Designing a nanobody against a Pedobacter kyungheensis YopX domain protein

The target is a YopX domain-containing protein from Pedobacter kyungheensis, and the sequence used may be just one domain of it. The site combines the N-terminus, several loops and neighbouring strands, with exposed hydrophobic side chains beside an acidic stretch.

Target sequence: MGMYNILKTEVQCAYCKNFFEGNIQFKFGDTWLYEYSIGDAIKWGGLDVGSSSYDKVKVYGLLEEDKCLICGLEIEYEYDIIVEKNIIKCVIPISSMDEYNSTDGNYHVL

Starting nanobody, 121 residues: QVQLVESGGRLVQTGGSLRLSCAASGDTSGITAMGWFRQAPGKEREFVAAIQLSDGSTYYADSVAGRFTISRDNAKNTVALQMNSLKPEDTAIYYCAAEKRLGRFRYRVYWGQGTQVTVSS

Predicted starting complex, target first:
């Protein structure tokens, strides 16, 4: 397994409800520390985690920030990153880890 | 905390060889991969080579495959990059990087300060 990639996107603090720019780590695609935004296509061809051929994939994401940048409260947020036809579509607060058990916790083909 | 110190960068002629070294120190438990990245003036940082510490698997960017070899000396916590058949386009600052696992799904990458490699025509 290579390293990880970063999804830069607005995230909401569950406590203060404010939004801040977060950095979400994930291991999908070529994992040599590429930075992405919502709407970007995932890069392939290096040390790949998963496949570009999957139609719809749920990717495990972990927020690097350990405090809300607005209210300062300690946080540990996890996400489902939705990738459809190789495009990062959105992030959703994680509902369960169970679906990630079929891989090394990195992704789940939908 | 992991500290990485690169060494070995210098001026060499096209077609020459050079060996870079990276020594890891500090809390090195949990390092999962080590590798080399490079950045030329006016360009984005790019992947060069890496080694997975779990099984010793090595990986190379297409631009360096067959010319560069990454190796690890476990007794010294050192990763080396042997660079052969050097070209002017290999001119860059070379950075050592180490990925450390901090939790089940939490990772952190640590960077060295870089070592300059210049390949003259």
């Amino acid at each position: 397994m290579g390293m990880y990639n970063i999804l830069k996107t607005e995230v909401q603090c569950a406590y203060c409800k404010n939004f801040f720019e977060g950095n979400i780590q994930f291991k999908f695609g070529d994992t040599w520390l590429y930075e992405y935004s919502i709407g970007d296509a995932i890069k392939w061809g290096g040390l790949d985690v998963g496949s570009s051929s999957y139609d719809k994939v749920k990717v495990y994401g972990l927020l690097e920030e350990d405090k809300c940048l607005i209210c300062g409260l300690e946080i540990e947020y996890e996400y489902d990153i939705i990738v459809e036809k190789n495009i990062i579509k959105c992030v959703i607060p994680i509902s369960s880890m169970d679906e990630y058990n079929s891989t090394d916790g990195n992704y789940h083909v939908l | 905390q992991v500290q990485l110190v690169e060494s070995g960068g210098r001026l060499v002629q096209t077609g020459g060889s050079l060996r870079l070294s990276c020594a890891a120190s500090g809390d090195t438990s949990g390092i999962t991969a080590m590798g080399w990245f490079r950045q030329a003036p006016g360009k984005e940082r790019e992947f060069v080579a890496a080694i997975q510490l779990s099984d010793g698997s090595t990986y190379y960017a297409d631009s360096v495959a067959g010319r560069f070899t990454i190796s690890r000396d476990n007794a010294k916590n050192t990763v080396a990059l042997q660079m052969n058949s050097l070209k002017p386009e290999d001119t860059a600052i070379y950075y050592c990087a180490a990925e450390k696992r901090l939790g089940r799904f939490r990772y952190r990458v640590y960077w060295g300060q870089g070592t300059q490699v210049t390949v003259s025509s």

Numbering is sequential along each chain and follows no antibody scheme. Every effect came from comparing predicted interfaces, so structures and outcomes alike were computed, not measured.

At the start, the nanobody's framework residues F37, F47 and W111 covered the target's M3, W32 and L33. CDR2 touched target W32 and L47, while CDR3 reached target Y4, K27 and the strand around L62. Each round modified the running best, and all swaps were in the nanobody.

Round 1. R106L replaced a CDR3 arginine that lay against target L62 and hydrogen-bonded to the backbone of L63 and E64. The predicted effect on binding was unfavorable, and the starting design stayed. The variant could not be placed reliably. Leucine has no side-chain donor for those backbone bonds, which probably mattered.

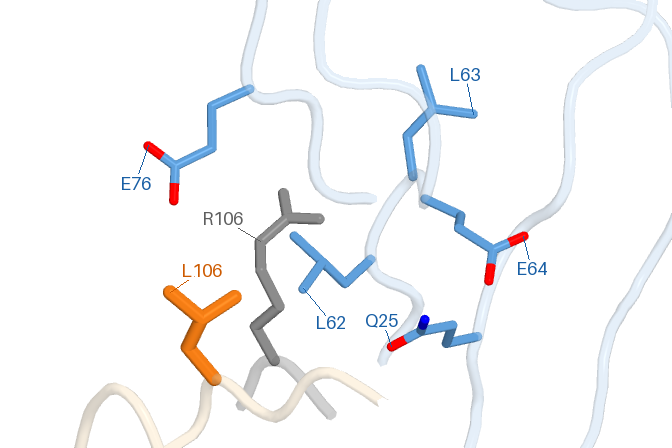
R106L near target L62, L63 and E64, with the old side chain gray, the new one orange and target residues blue. In every panel, a dashed line is a polar contact in that particular model; the description keeps to bonds found in a majority of the models.

Round 2. Y107L changed the CDR3 tyrosine that rested on target Y4 and K27 and bonded through its own backbone to Q25. The variant was predicted to bind far worse and was dropped. No dependable binding mode emerged, suggesting that leucine could not substitute for a flat ring against Y4 and the lysine's long chain.

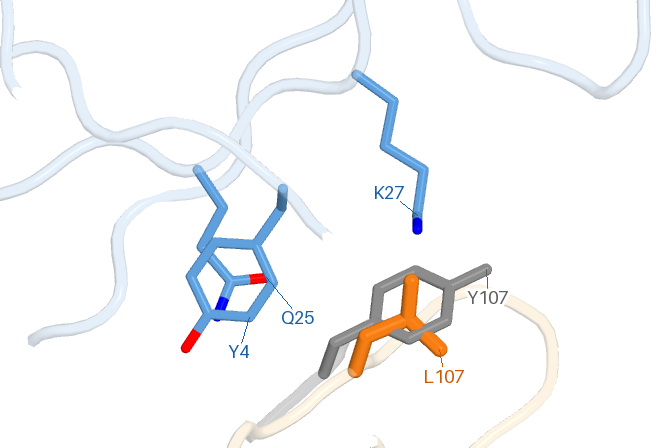
Y107L laid onto the earlier pose, with target Y4, Q25 and K27.

Round 3. F105R swapped a CDR3 phenylalanine that contacted target Y60 and M97. Predicted affinity was higher, and this became the running best. Arginine kept both contacts, so they alone did not explain the gain. Its charge may have suited the surroundings, which included target D104.

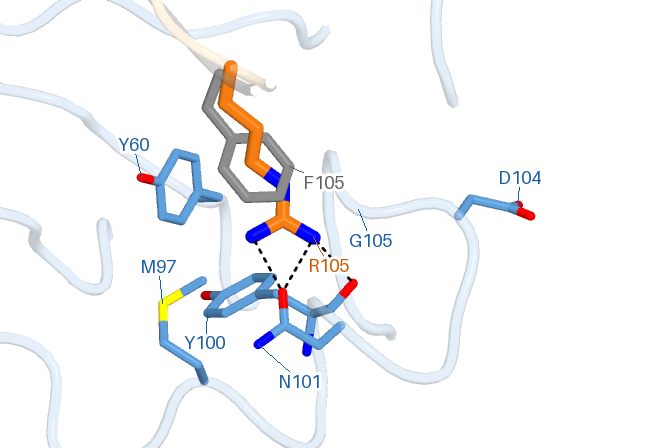
F105R with target Y60, M97 and D104.

Round 4. G35L added a side chain in CDR1, where glycine only grazed target M3. The modelled effect was to reduce binding, so it was not kept. Leucine reached target M3 and W32, and nanobody Y59 picked up M1. However, nanobody F37 lost M3, and E99 lost both Y4 and its salt bridge to K27. In this background, the added bulk apparently cost more than it supplied.

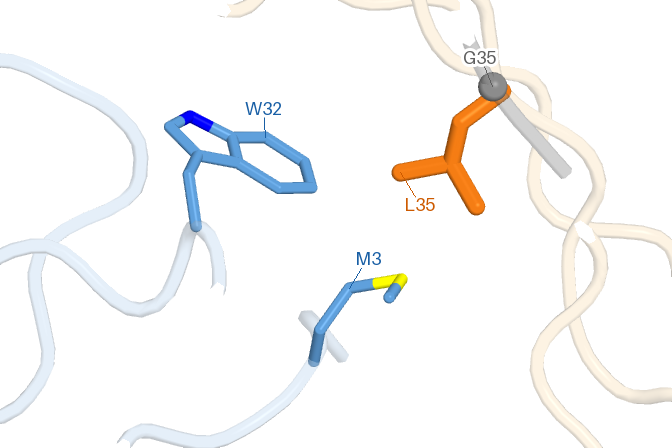
G35L with target M3 and W32.

Round 5. A50D/Y107F altered a CDR2 alanine lying against target W32 and the tyrosine on target Y4 and K27. Predicted binding worsened sharply, and the pair was discarded. F107 kept the tyrosine's contacts, but D50 left W32 and merely brushed target M1 and G2. Nanobody Y59 also lost W32, and E99 lost Y4. A carboxylate beside the hydrophobic patch was the likelier problem, though this round did not separate the swaps.

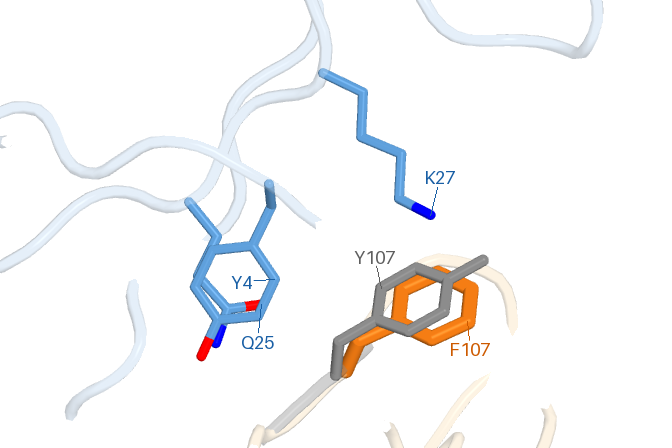
Y107F from the double swap, with target Y4, Q25 and K27.

Round 6. E99N/R106S/Y107F/R108I reworked CDR3. E99 had touched target M3 and Y4 and paired with K27, R106 had held L62 and the E64 backbone, Y107 had sat on Y4 and K27, and R108 had skimmed Y4 and E64. The computed effect on binding was strongly unfavorable, and none was retained. With no trustworthy pose and several polar contacts at stake, no single swap could be blamed.

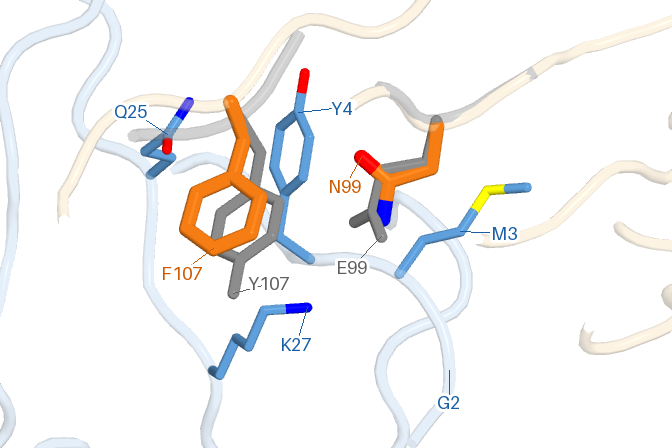
Y107F and E99N laid onto the earlier pose, with target M3, Y4, Q25 and K27.

Round 7. E99V took one of those positions alone, replacing the glutamate that met target M3, Y4 and K27. This variant was predicted to bind worse and was set aside. Valine kept only M3, and nanobody V109 stopped packing against Y4. Here, it seemed, nothing made up for the lost salt bridge and packing.

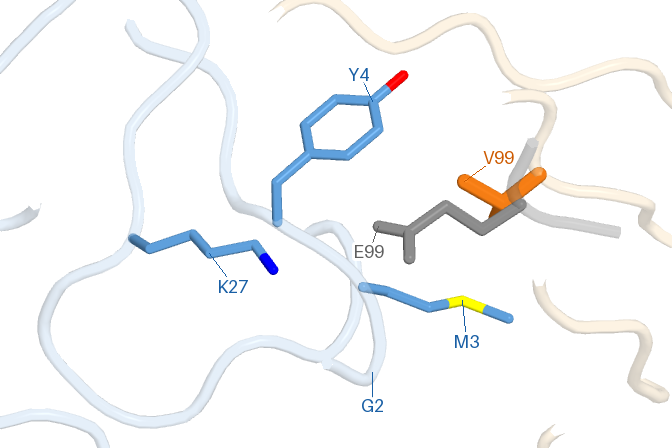
E99V with target M3, Y4 and K27.

Round 8. Y107F by itself removed just the hydroxyl from the ring on target Y4 and K27. Predicted affinity was about the same, and tyrosine stayed. Phenylalanine preserved the packing and the backbone bond to Q25, so the hydroxyl looked dispensable. That pointed to A50D as the main cause in round 5.

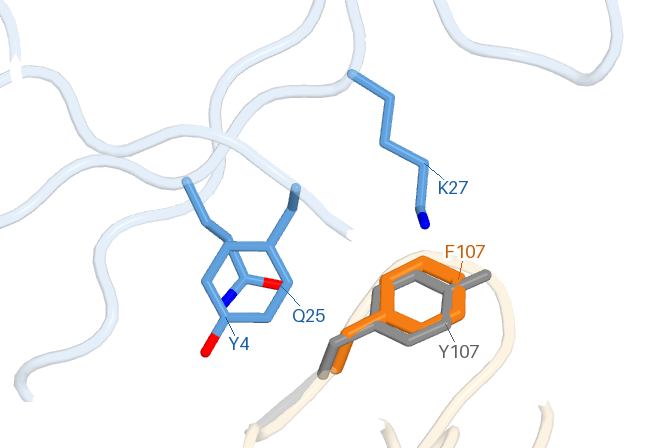
Y107F with target Y4, Q25 and K27.

Round 9. R105K/Y107F combined that swap with a change to the arginine on target Y60 and M97. Relative to the running best, modelled binding was greatly reduced, and the pair was rejected. K105 traded those contacts for a hydrogen bond to target N101, while F107 only grazed K27 and L62. Since Y107F alone was neutral, lysine was the likely cause, perhaps because it lacks arginine's flat guanidinium group.

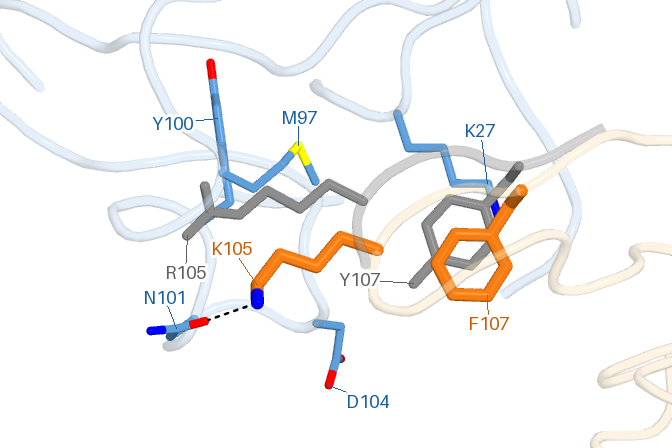
R105K/Y107F with the old binder laid onto the new pose, showing target K27, M97 and N101.

Round 10. A97P changed an alanine at the base of CDR3 that lightly touched target M3. Predicted binding worsened, and alanine remained. Proline made the same faint contact, but nanobody R106 lost its bond to the target's E64 backbone. A backbone constraint here may have shifted the rest of the loop.

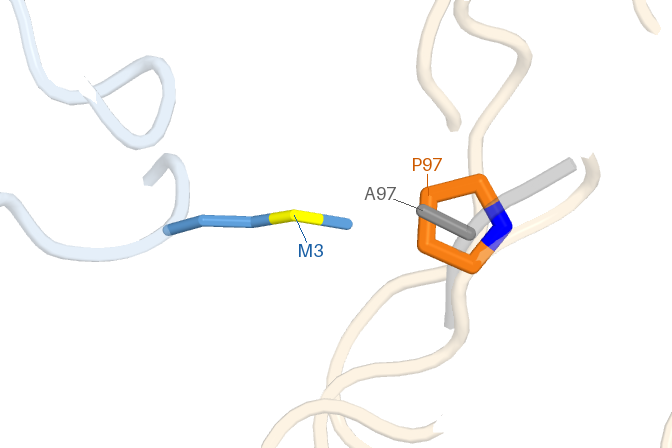
A97P with target M3.

Round 11. Y107D put an acid in place of the ring on target Y4 and K27. The prediction for binding was very unfavorable, leaving the running best unchanged. No reliable pose was found. Any attraction to K27 apparently could not replace the aromatic packing.

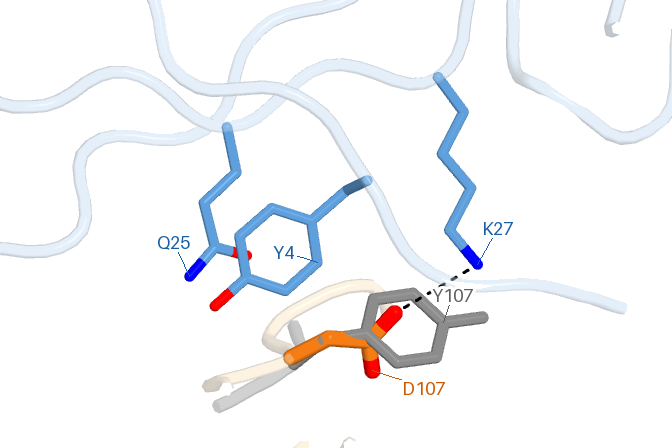
Y107D with target Y4, Q25 and K27.

Round 12. Y107V tried a small branched side chain against the same target residues, Y4 and K27. It was predicted to bind far worse and was not carried forward. Its placement was again uncertain. Of the replacements tried here, only phenylalanine was tolerated, arguing for a ring over mere hydrophobicity.

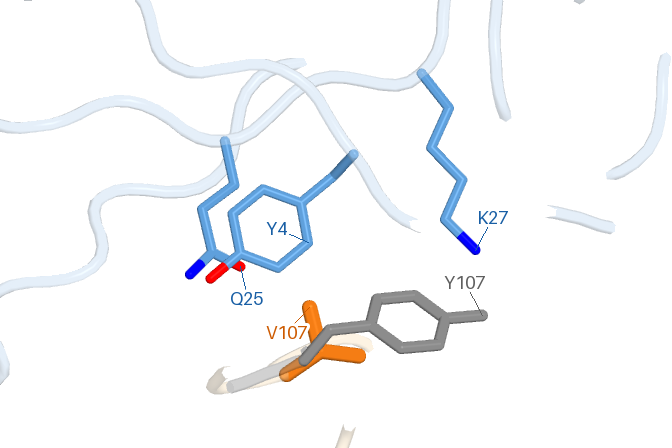
Y107V with target Y4, Q25 and K27.

Round 13. M34G/A97P changed a CDR1 methionine and the CDR3 alanine, both in marginal contact with target M3. Computed affinity was lower, so both were dropped. G34 had no stable contact and P97 still brushed M3, while nanobody F37 lost M3 and Y59 lost W32. Proline had already hurt alone, leaving glycine's share unclear.

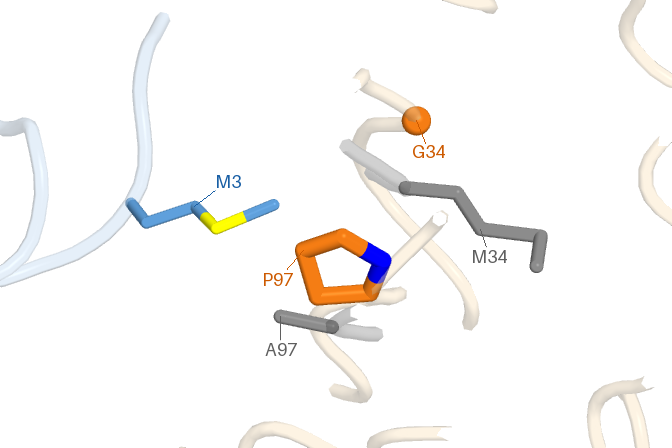
M34G/A97P with target M3.

Round 14. R106I/R108P replaced two CDR3 arginines, one holding target L62 and the E64 backbone, the other just reaching Y4 and E64. Their predicted effect was a large reduction in binding, and neither was kept. The complex had no convincing pose. Isoleucine removed the donors at 106, as leucine had, and proline may also have distorted the loop beside Y107.

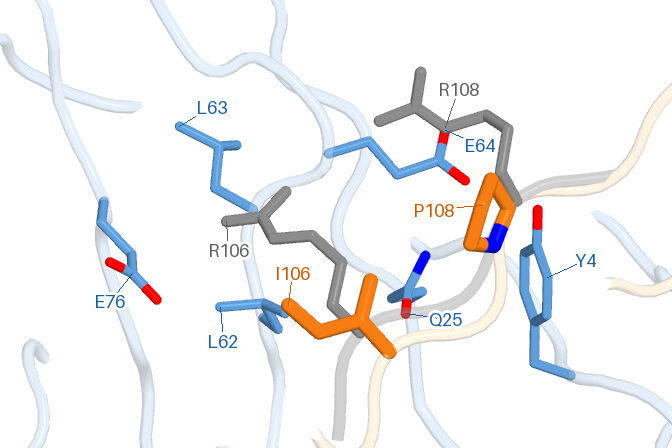
R106I/R108P laid onto the earlier pose, with target Y4, L62, L63 and E64.

Round 15. A33Y/A50W/A97L/R104N spanned all three CDRs. A33 had contacted target M3, A50 had contacted W32, A97 had grazed M3, and R104 had no steady partner. Predicted binding worsened greatly, and the set was discarded. No pose could be trusted. Enlarging three alanines together may have crowded the area around M3, but no swap was isolated.

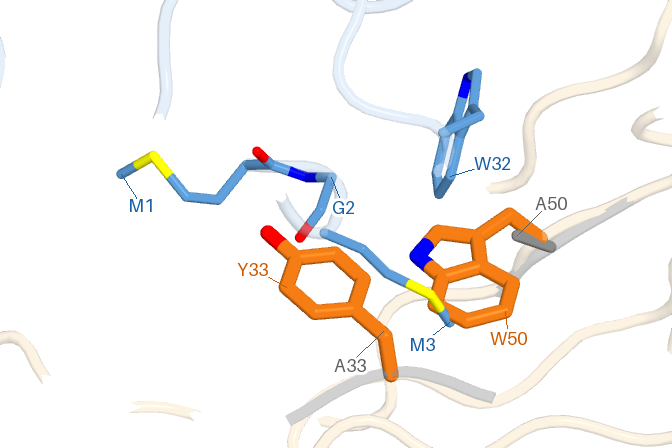
A50W and A33Y laid onto the earlier pose, with target M1, M3 and W32.

Round 16. G35L/A50W/G56D/R106K changed the glycine near target M3, the alanine on W32, a CDR2 glycine with no steady contact, and the arginine on L62 and the E64 backbone. The predicted effect on binding was favorable, making this the running best. L35 met target M3 and W32, and W50 covered G2, W32 and L47. K106 kept L62 and the backbone bond and also leaned on E64, while D56 made no lasting contact. Nanobody Y59 gained target G46 and V109 gained M3, although E99 lost its salt bridge. Fuller packing around W32 plausibly helped, but the credit belonged to the set, especially as G35L alone had hurt.

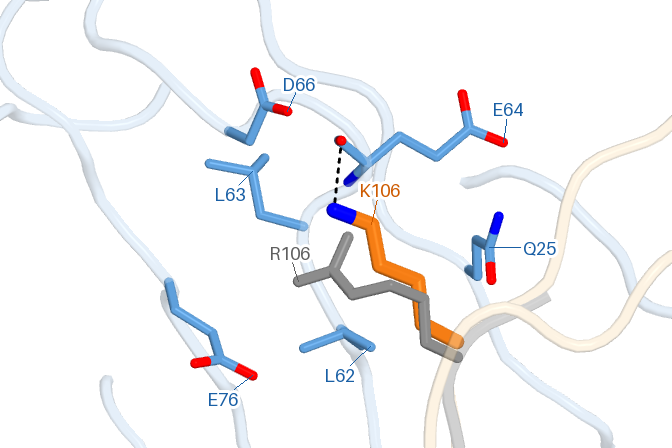
R106K from the four-swap variant, with target L62, L63 and E64.

Round 17. E99V/V109A changed two CDR3 residues: E99, now touching only target M3, and V109, lying on M3, Y4 and L33. The variant was predicted to bind better and became the running best. V99 contacted M3 and L33, and A109 made a backbone bond to Y4. Nanobody A33 gained packing on M3, framework E44 paired with target K43, and K106 bonded to the L63 backbone. Meanwhile, L35 lost M3, and W50 lost G2 and L47. Unlike in round 7, E99 had no salt bridge left to lose, and the smaller A109 may have made room for valine, though the two effects were not separated.

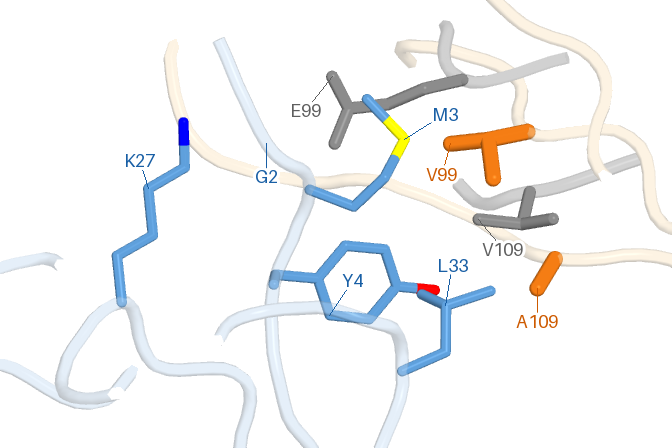
E99V/V109A with target M3, Y4, K27 and L33.

The round 17 design was the best overall. It carried G35L/A50W/G56D/E99V/F105R/R106K/V109A, had a confidently modelled interface, and was predicted to bind far better than the start.

Final sequence: QVQLVESGGRLVQTGGSLRLSCAASGDTSGITAMLWFRQAPGKEREFVAWIQLSDDSTYYADSVAGRFTISRDNAKNTVALQMNSLKPEDTAIYYCAAVKRLGRRKYRAYWGQGTQVTVSS

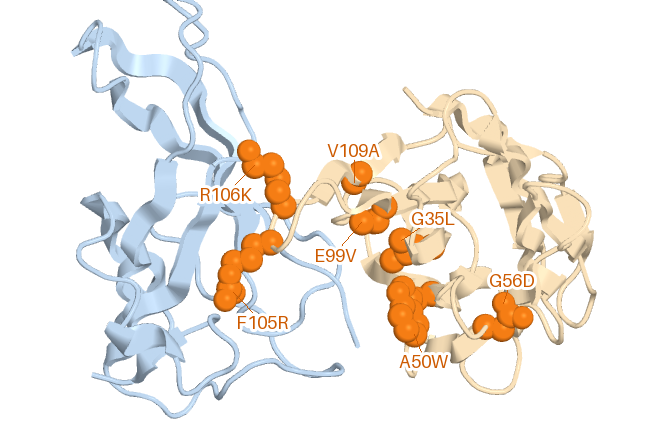
The whole final complex, with the target pale blue, the nanobody pale orange and side chains that differ from the start as orange spheres.

The predictions favored hydrophobic cover over the target's M3, W32 and L33, supplied by nanobody A33, L35, F37, F47, W50, Y59, V99 and W111. Of these, L35, W50 and V99 were favored only in combinations, with V99 accompanied by a small residue at 109.

In CDR3, they favored an aromatic ring at 107 against target Y4 and K27. Position 106 suited arginine or lysine, which could lie along target L62 and donate hydrogen bonds to the L63 and E64 backbone. Position 105 suited arginine, which ended up on target Y60 and bonded to the backbone of target D104 and G105. Nanobody R108 and E44 added salt bridges to target E64 and K43, respectively.

The predictions argued against non-aromatic residues at 107, aliphatic residues at 106 and proline at 97. With less certainty, because they came in pairs, they also disfavored lysine at 105 and an acid at 50 beside target W32.